Biochemist: The target is a DUF4376 domain-containing protein from Pseudomonas, with this sequence: MLRAYSNVGTTFRCVASDWPLADGEVLFDHEPTLQELENSFGFANGELVLKRQLDLIAQERFRREGSGIVVAGLIIDSSRDSQSLIAGMAVSAMLDPEYRCSYKSVAGFVDLTAQQILQIAQAVRSHVQACFDREKTLSESARAGTFSNEMLTEGWPDSLPETPVENLQ

The starting design is a 66-residue minibinder: DNADASGITPEKLEIAYWALPNFNRQIREVEAEIDAGPTDENLAELAELRRLESIAIQFIEQVEAQ

Predicted starting complex, target first:
Amino acid sequence: MLRAYSNVGTTFRCVASDWPLADGEVLFDHEPTLQELENSFGFANGELVLKRQLDLIAQERFRREGSGIVVAGLIIDSSRDSQSLIAGMAVSAMLDPEYRCSYKSVAGFVDLTAQQILQIAQAVRSHVQACFDREKTLSESARAGTFSNEMLTEGWPDSLPETPVENLQ
Amino acid sequence: DNADASGITPEKLEIAYWALPNFNRQIREVEAEIDAGPTDENLAELAELRRLESIAIQFIEQVEAQ
């Protein structure tokens, strides 16, 4: 049985000897050791463990980034999809001081002025930056060998806890 | 040079830098939808996203050319 490893050595699929490999796949005729994976994917001593820790940190940053914020008493969805919508509103508000739109919050539609839209966009941008700043700090701890799983639950910017379904539309 | 509230401000520039990657992500997603089945709605969505992207790019380029 042949194993085609991918995703920097974290996943594999079983293949026959004549099957085409995807870009970046490395073939083994046995279950590779951690050192064999590190050598094949260009990792040095212990880098595969570090890569895994960095992936966990990035996953937590992504979750925290999108967990929502409160701006001037309004609950703002901060998911990547909502960031995209807010970006469109913000560009329109930058062009036209009289721009207005309806924003769908968990409590219903709210009519926003251009100034309110820019305030929301700035708050969302600042929240996203703070999430990446925490990711950077945790990543530095991982590289220094001082990272622990408890650190993933601490130090993130103020955000809503994982939002219950009844608070979203 | 001091930008007034109707012109280029540091806050608006920071918003433009943030908005641009968001537009690029949306464009890739809409392009994938169009590849799976073009409709009048998703073609119009792509055109609007490219317009917004162009505005953000022009705003940034105006500042960077100074």
């Amino acid at each position: 049985m042949l194993r085609a490893y991918s995703n920097v050595g974290t996943t594999f699929r079983c293949v026959a000897s004549d099957w085409p490999l995807a870009d970046g796949e490395v073939l083994f005729d046995h279950e590779p050791t951690l050192q064999e994976l590190e050598n094949s994917f260009g990792f040095a001593n212990g880098e595969l463990v570090l890569k895994r820790q960095l992936d966990l940190i990035a996953q937590e940053r992504f979750r925290r980034e999108g967990s929502g914020i409160v701006v001037a008493g309004l609950i703002i969805d901060s998911s990547r999809d909502s960031q995209s919508l807010i970006a469109g509103m913000a560009v329109s508000a930058m062009l036209d001081p009289e721009y207005r739109c309806s924003y769908k919050s968990v409590a219903g539609f709210v009519d926003l002025t251009a100034q309110q839209i820019l305030q929301i966009a700035q708050a969302v941008r600042s929240h996203v930056q703070a999430c990446f700043d925490r990711e950077k700090t945790l990543s530095e701890s991982a590289r220094a060998g001082t990272f622990s799983n408890e650190m993933l639950t601490e130090g993130w910017p103020d955000s809503l806890p994982e939002t219950p379904v009844e608070n979203l539309q | 040079d001091n930008a007034d509230a109707s012109g280029i401000t540091p806050e608006k520039l920071e918003i433009a830098y943030w908005a641009l990657p968001n537009f690029n992500r949306q464009i890739r997603e809409v392009e994938a939808e169009i590849d799976a089945g073009p409709t009048d709605e998703n073609l119009a969505e792509l055109a609007e996203l490219r317009r917004l992207e162009s505005i953000a790019i022009q705003f940034i380029e105006q500042v960077e050319a100074q």

How does it sit on the target?

Structural biologist: Each effect reflects how a prediction rates the interface, so structures and outcomes alike are computed, not measured. The binder lies against a helical surface, and every residue I number 80 or above belongs to the target.

On binder helix 1, Lys12 and Ile15 meet target Met94, Glu14 pairs with Arg125, and Trp18 reaches between the stretches around Ala87 and Val124. Further along, Phe23 covers Ala87, Gly88 and Val91, while Asn22, Arg25, Gln26 and Glu29 face a polar patch from Arg80 to Ser84. Helix 2 brings Leu52 and Ile55 against Val91.

Biochemist: The first round combines A3V and Q26K. What happens?

Structural biologist: There is a large predicted gain, and the pair becomes the baseline, the design that further edits build on. Binder position 3, in a loop, has no lasting target contact either way. Lys26 rests on target Ser84 as glutamine did. Elsewhere, Asn22 gains a backbone hydrogen bond to Ser84, and Phe59 meets Leu95. A positive charge may suit nearby Asp81, but neither edit can be credited alone.

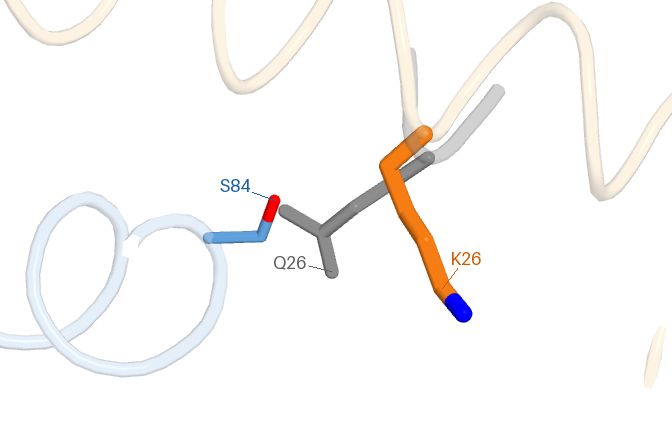
Q26K beside target Ser84, with the old side chain in gray, the new one in orange and the target in blue. In every panel, a dashed line is a polar contact in that particular model; some don't hold up in repeat predictions, and the text doesn't count them.

Biochemist: What about N22V, in helix 1?

Structural biologist: Predicted affinity is higher, so Val22 is kept. It gives up the hydrogen bond to target Ser84 but still lies against Gln83 and Ser84, and now reaches Ala87. Binder Arg25 also gains a hydrogen bond to Gln83. A compact nonpolar side chain may fit well beside the methyl group of Ala87, at least in this background.

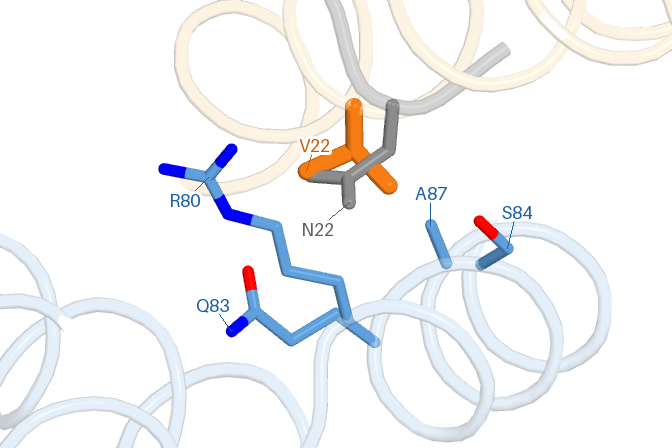
N22V with target Arg80, Gln83, Ser84 and Ala87.

Biochemist: And V22Q at the same position?

Structural biologist: Computed binding goes down, and valine stays. Gln22 still touches target Ala87, hydrogen bonds to Gln83 and makes a backbone hydrogen bond to Ser84, while Arg25 loses its bond to Gln83. The new bonds may not repay the cost of taking a flexible polar side chain out of water.

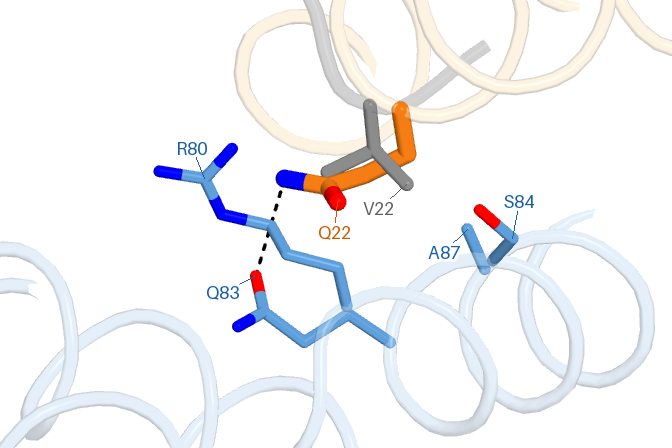
V22Q with target Arg80, Gln83, Ser84 and Ala87.

Biochemist: How does W18D fare?

Structural biologist: It brings a large predicted loss and is dropped. In the baseline, Trp18 spreads from helix 1 across target Gln83, Ile86, Ala87, Val124 and Arg125. With aspartate, the prediction gives no reliable placement, so I cannot describe new contacts. A short, charged side chain probably cannot replace the broad surface of the indole ring.

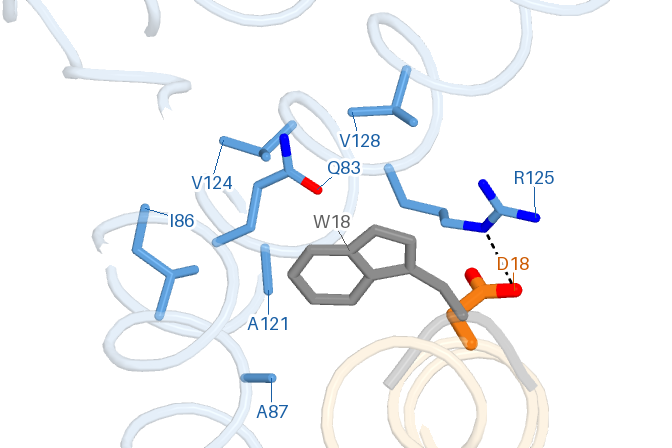
W18D with target residues including Ile86, Ala87, Val124 and Arg125.

Biochemist: What do V3I and F23M do together?

Structural biologist: They are expected to reduce affinity, so the baseline stands. Binder Val3 only grazes target Leu95, and Ile3 finds no stable partner. Met23 keeps the ring's contacts with Ala87 and Val91 but loses Gly88. Other contacts along helix 1 change too: Ala16 gains Met94 and Ala19 gains Ala87, while Glu14 stops packing against Arg125, Trp18 leaves Gln83, and Arg25 loses its hydrogen bond there. A flat ring may cover the exposed backbone at a glycine better, though the two edits cannot be separated.

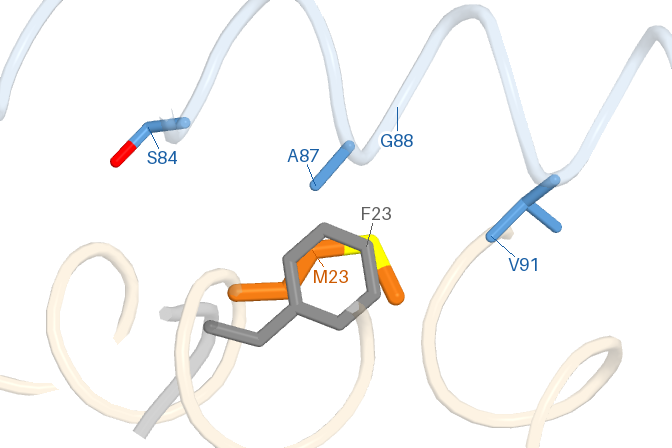
F23M with target Ser84, Ala87, Gly88 and Val91.

Biochemist: What comes of A16L?

Structural biologist: Computed binding goes up sharply, and Leu16 joins the baseline. Alanine at this spot on helix 1 scarcely reaches target Met94, whereas leucine settles against it. Binder Ile8, in the loop, now meets Met94 too, although Arg25 loses its hydrogen bond to Gln83. The likely benefit is that nonpolar side chains shield more of the methionine from water.

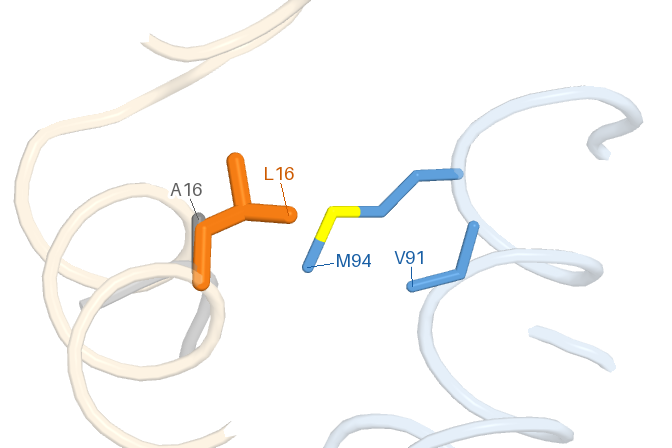
A16L with target Val91 and Met94.

Biochemist: The next round pairs K26A with I55V. What is the result?

Structural biologist: Predicted affinity is about the same, and neither is adopted. In the current baseline, Lys26 forms a salt bridge with target Asp81 and leans on Ser84. Alanine loses the bridge and only brushes Ser84. On helix 2, Val55 keeps isoleucine's contacts with Val91 and Leu95. Unless the edits offset each other, the salt bridge adds little, which cautions against crediting lysine for the first round.

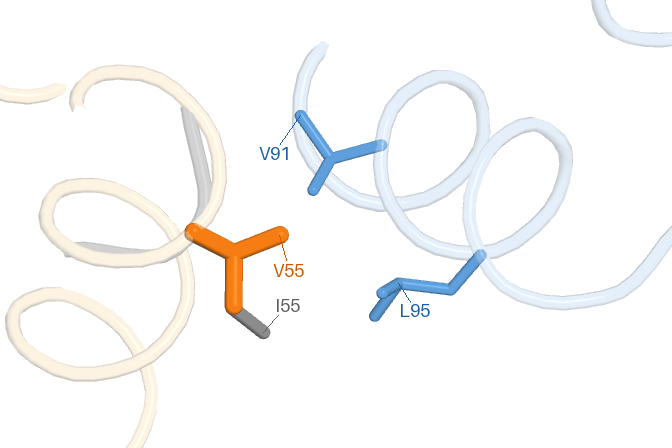
I55V with target Val91 and Leu95.

Biochemist: And K12P, early in helix 1?

Structural biologist: Predicted affinity is far lower, so lysine stays. Lys12 lies along target Met94, but proline hardly reaches it, and binder Ile8 loses its Met94 contact as well. Proline has no backbone amide hydrogen and restricts backbone geometry, so it may distort the start of the helix and the adjoining loop.

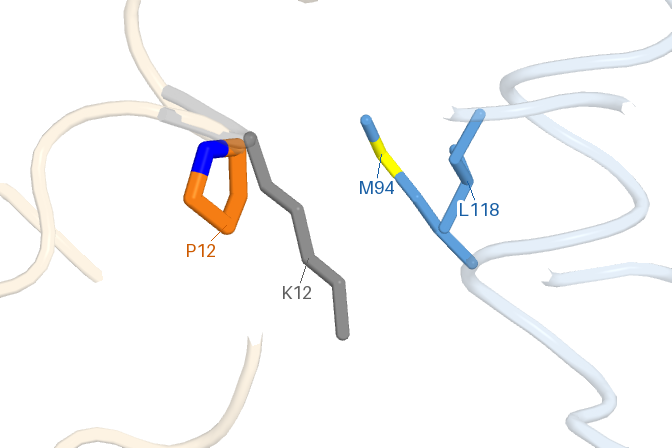
K12P with target Met94 and Leu118.

Biochemist: What does L16E do?

Structural biologist: It causes a large predicted loss, and leucine is retained. Glu16 still touches target Met94, but Ile8 loses Met94 and Trp18 loses Ile86. New contacts from Lys12 to Leu118 and from Arg25 to Gln83 do not compensate. Reaching the methionine seems insufficient, probably because a carboxylate is costly to bury against a nonpolar side chain.

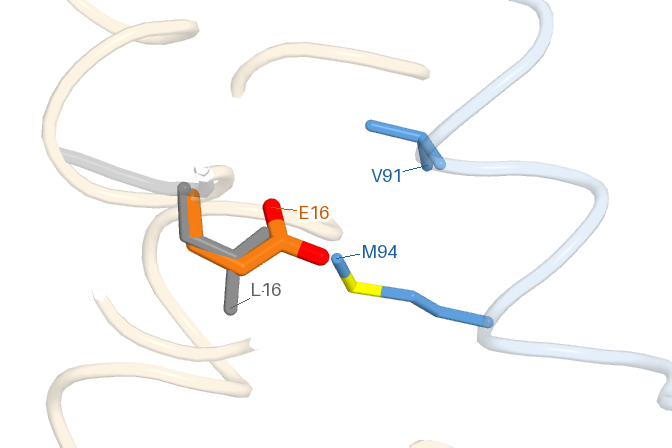
L16E with target Val91 and Met94.

Biochemist: How about its neighbor, with I15V?

Structural biologist: Computed binding is essentially unchanged, and the baseline keeps isoleucine. Val15 touches the same target residues, Met94, Ala121 and Gln122. Both side chains are branched and nonpolar, and the site apparently tolerates one carbon fewer.

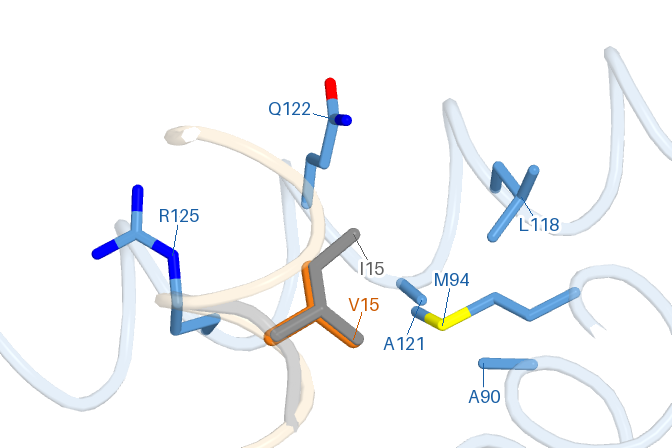
I15V with target residues including Met94, Ala121 and Gln122.

Biochemist: On helix 2, what follows from L52V and F59Y?

Structural biologist: There is no clear predicted change, so neither is carried forward. Val52 covers target Gly88 and Val91 as leucine does. Tyr59 keeps phenylalanine's contacts with Met94 and Leu95 and adds a hydrogen bond to the Met94 backbone. However, Ile8 parts from Met94, Trp18 from Ile86 and Val22 from Ala87. The new bond and the lost packing may cancel.

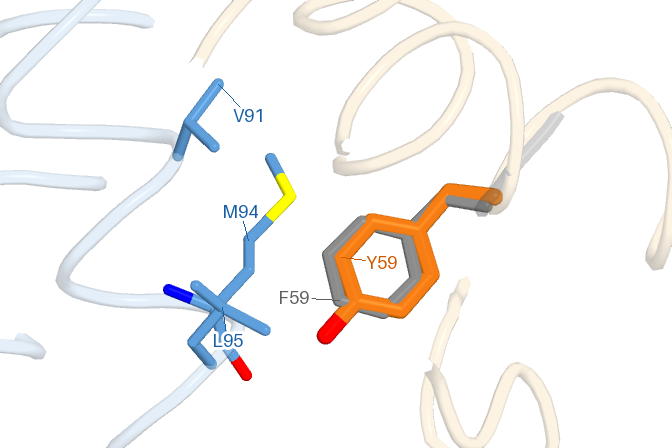
F59Y with target Val91, Met94 and Leu95.

Biochemist: What about K12T with N24Q?

Structural biologist: Predicted affinity holds level, and the baseline is unchanged. Thr12 rests against target Met94 as lysine does, while binder position 24, also on helix 1, makes no consistent target contact with either amide. This suggests that position 12 does not need a positive charge.

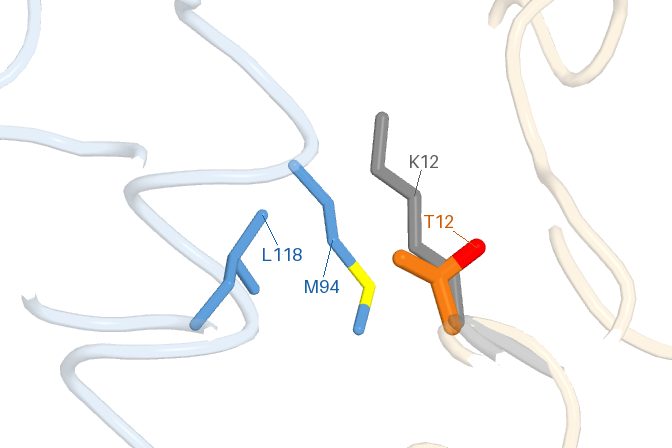
K12T with target Met94 and Leu118.

Biochemist: And K12I on its own?

Structural biologist: That is expected to reduce affinity, and it is set aside. Ile12 keeps the contact with target Met94 and adds Leu118, but binder Ile8 comes away from Met94, as it does with proline. Isoleucine may crowd the loop. That is tentative, because the same contact disappears with L52V and F59Y at no net predicted cost.

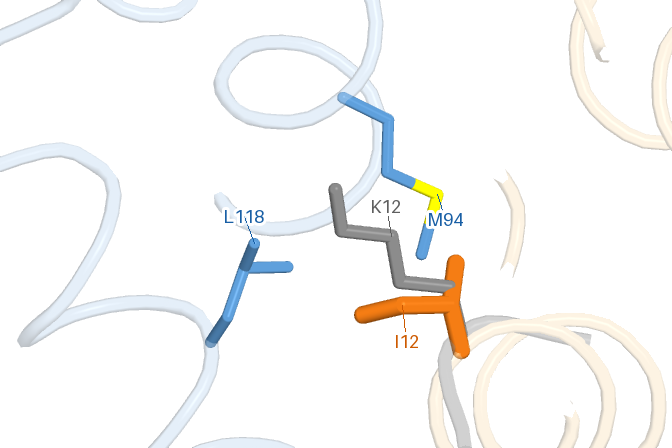
K12I with target Met94 and Leu118.

Biochemist: What happens with I15N?

Structural biologist: Computed binding goes down steeply, so isoleucine remains. Asn15 hydrogen bonds to target Arg125 but gives up the packing against Met94, Ala121 and Gln122. Binder Trp18 also loses Ile86, although Lys12 gains Leu118 and Arg25 bonds to Gln83. Since valine is tolerated here, the likely problem is polarity at a site that favors nonpolar packing.

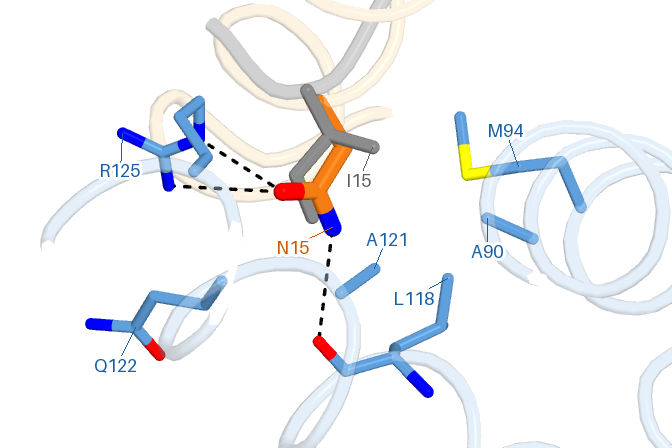
I15N with target residues including Met94, Ala121, Gln122 and Arg125.

Biochemist: How do E11R and E14D compare with the baseline?

Structural biologist: Predicted affinity is much the same, and neither is kept. Near the start of helix 1, Arg11 lies against target Gln122 and Asp14 against Arg125, just as the glutamates do. Reversing one charge and shortening the other side chain are tolerated together, perhaps because these polar contacts stay partly in water.

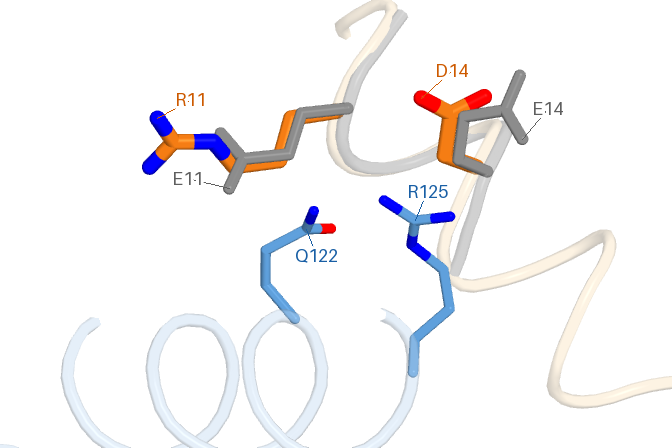
E11R and E14D with target Gln122 and Arg125.

Biochemist: And K12Q together with V22N?

Structural biologist: Computed binding stays about level, so the baseline holds. Gln12 maintains lysine's contact with target Met94. Asn22 keeps Gln83 but trades valine's packing on Ser84 and Ala87 for a backbone hydrogen bond to Ser84, while binder Ala19 picks up Ala87. This undoes an earlier favorable edit without a predicted loss. Ala19 or Gln12 may compensate, or valine may matter less once Leu16 is present, but the contacts do not settle it.

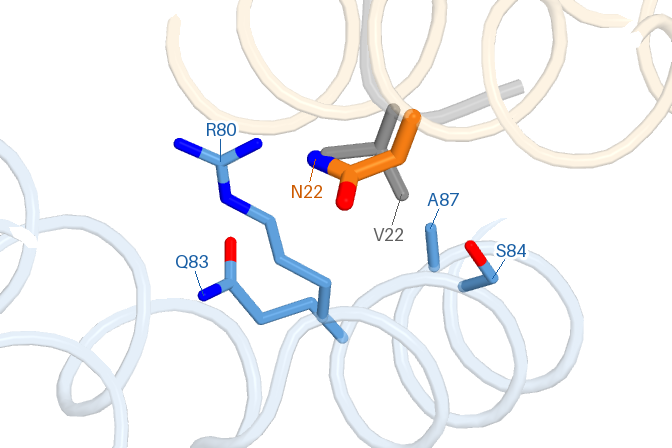
V22N with target Arg80, Gln83, Ser84 and Ala87.

Biochemist: Which design comes out best overall?

Structural biologist: The one carrying A3V, A16L, N22V and Q26K. Its predicted affinity is far higher than that of the start, and its interface is modelled with confidence. Its sequence is: DNVDASGITPEKLEILYWALPVFNRKIREVEAEIDAGPTDENLAELAELRRLESIAIQFIEQVEAQ

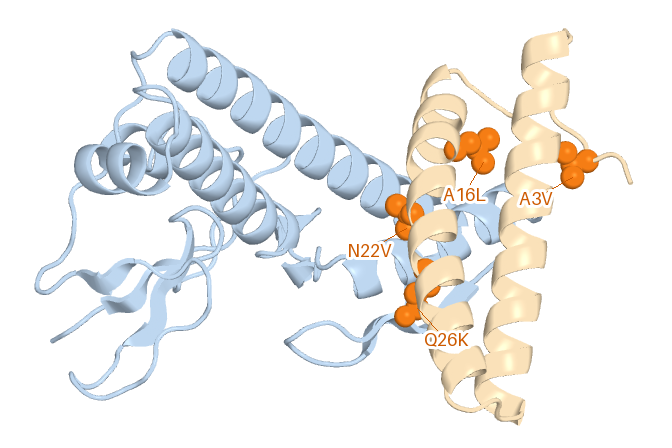
The whole final complex, with the target in pale blue, the binder in pale orange and the side chains that differ from the start as orange spheres.

Biochemist: So what does this target want from a binder?

Structural biologist: The predictions favor nonpolar cover over target Ala87, Val91, Met94 and their neighbors. The clearest preferences are on binder helix 1: the broad ring of Trp18, leucine at 16, and isoleucine or valine at 15. Valine beats glutamine at 22, though its edge over asparagine appears to depend on context. Phe23 looks worth keeping, as do Val3 and Lys26 together, but that evidence comes from paired edits. On helix 2, positions 52, 55 and 59 complete the nonpolar face and accept the conservative changes tried.

The polar positions 11, 14 and 24 look permissive, and position 12 takes lysine, threonine or glutamine in the combinations seen. The predictions disfavor proline or isoleucine at 12, asparagine at 15, and acidic side chains at 16 or 18. Across these rounds, they favor preserving nonpolar packing over trading it for a hydrogen bond.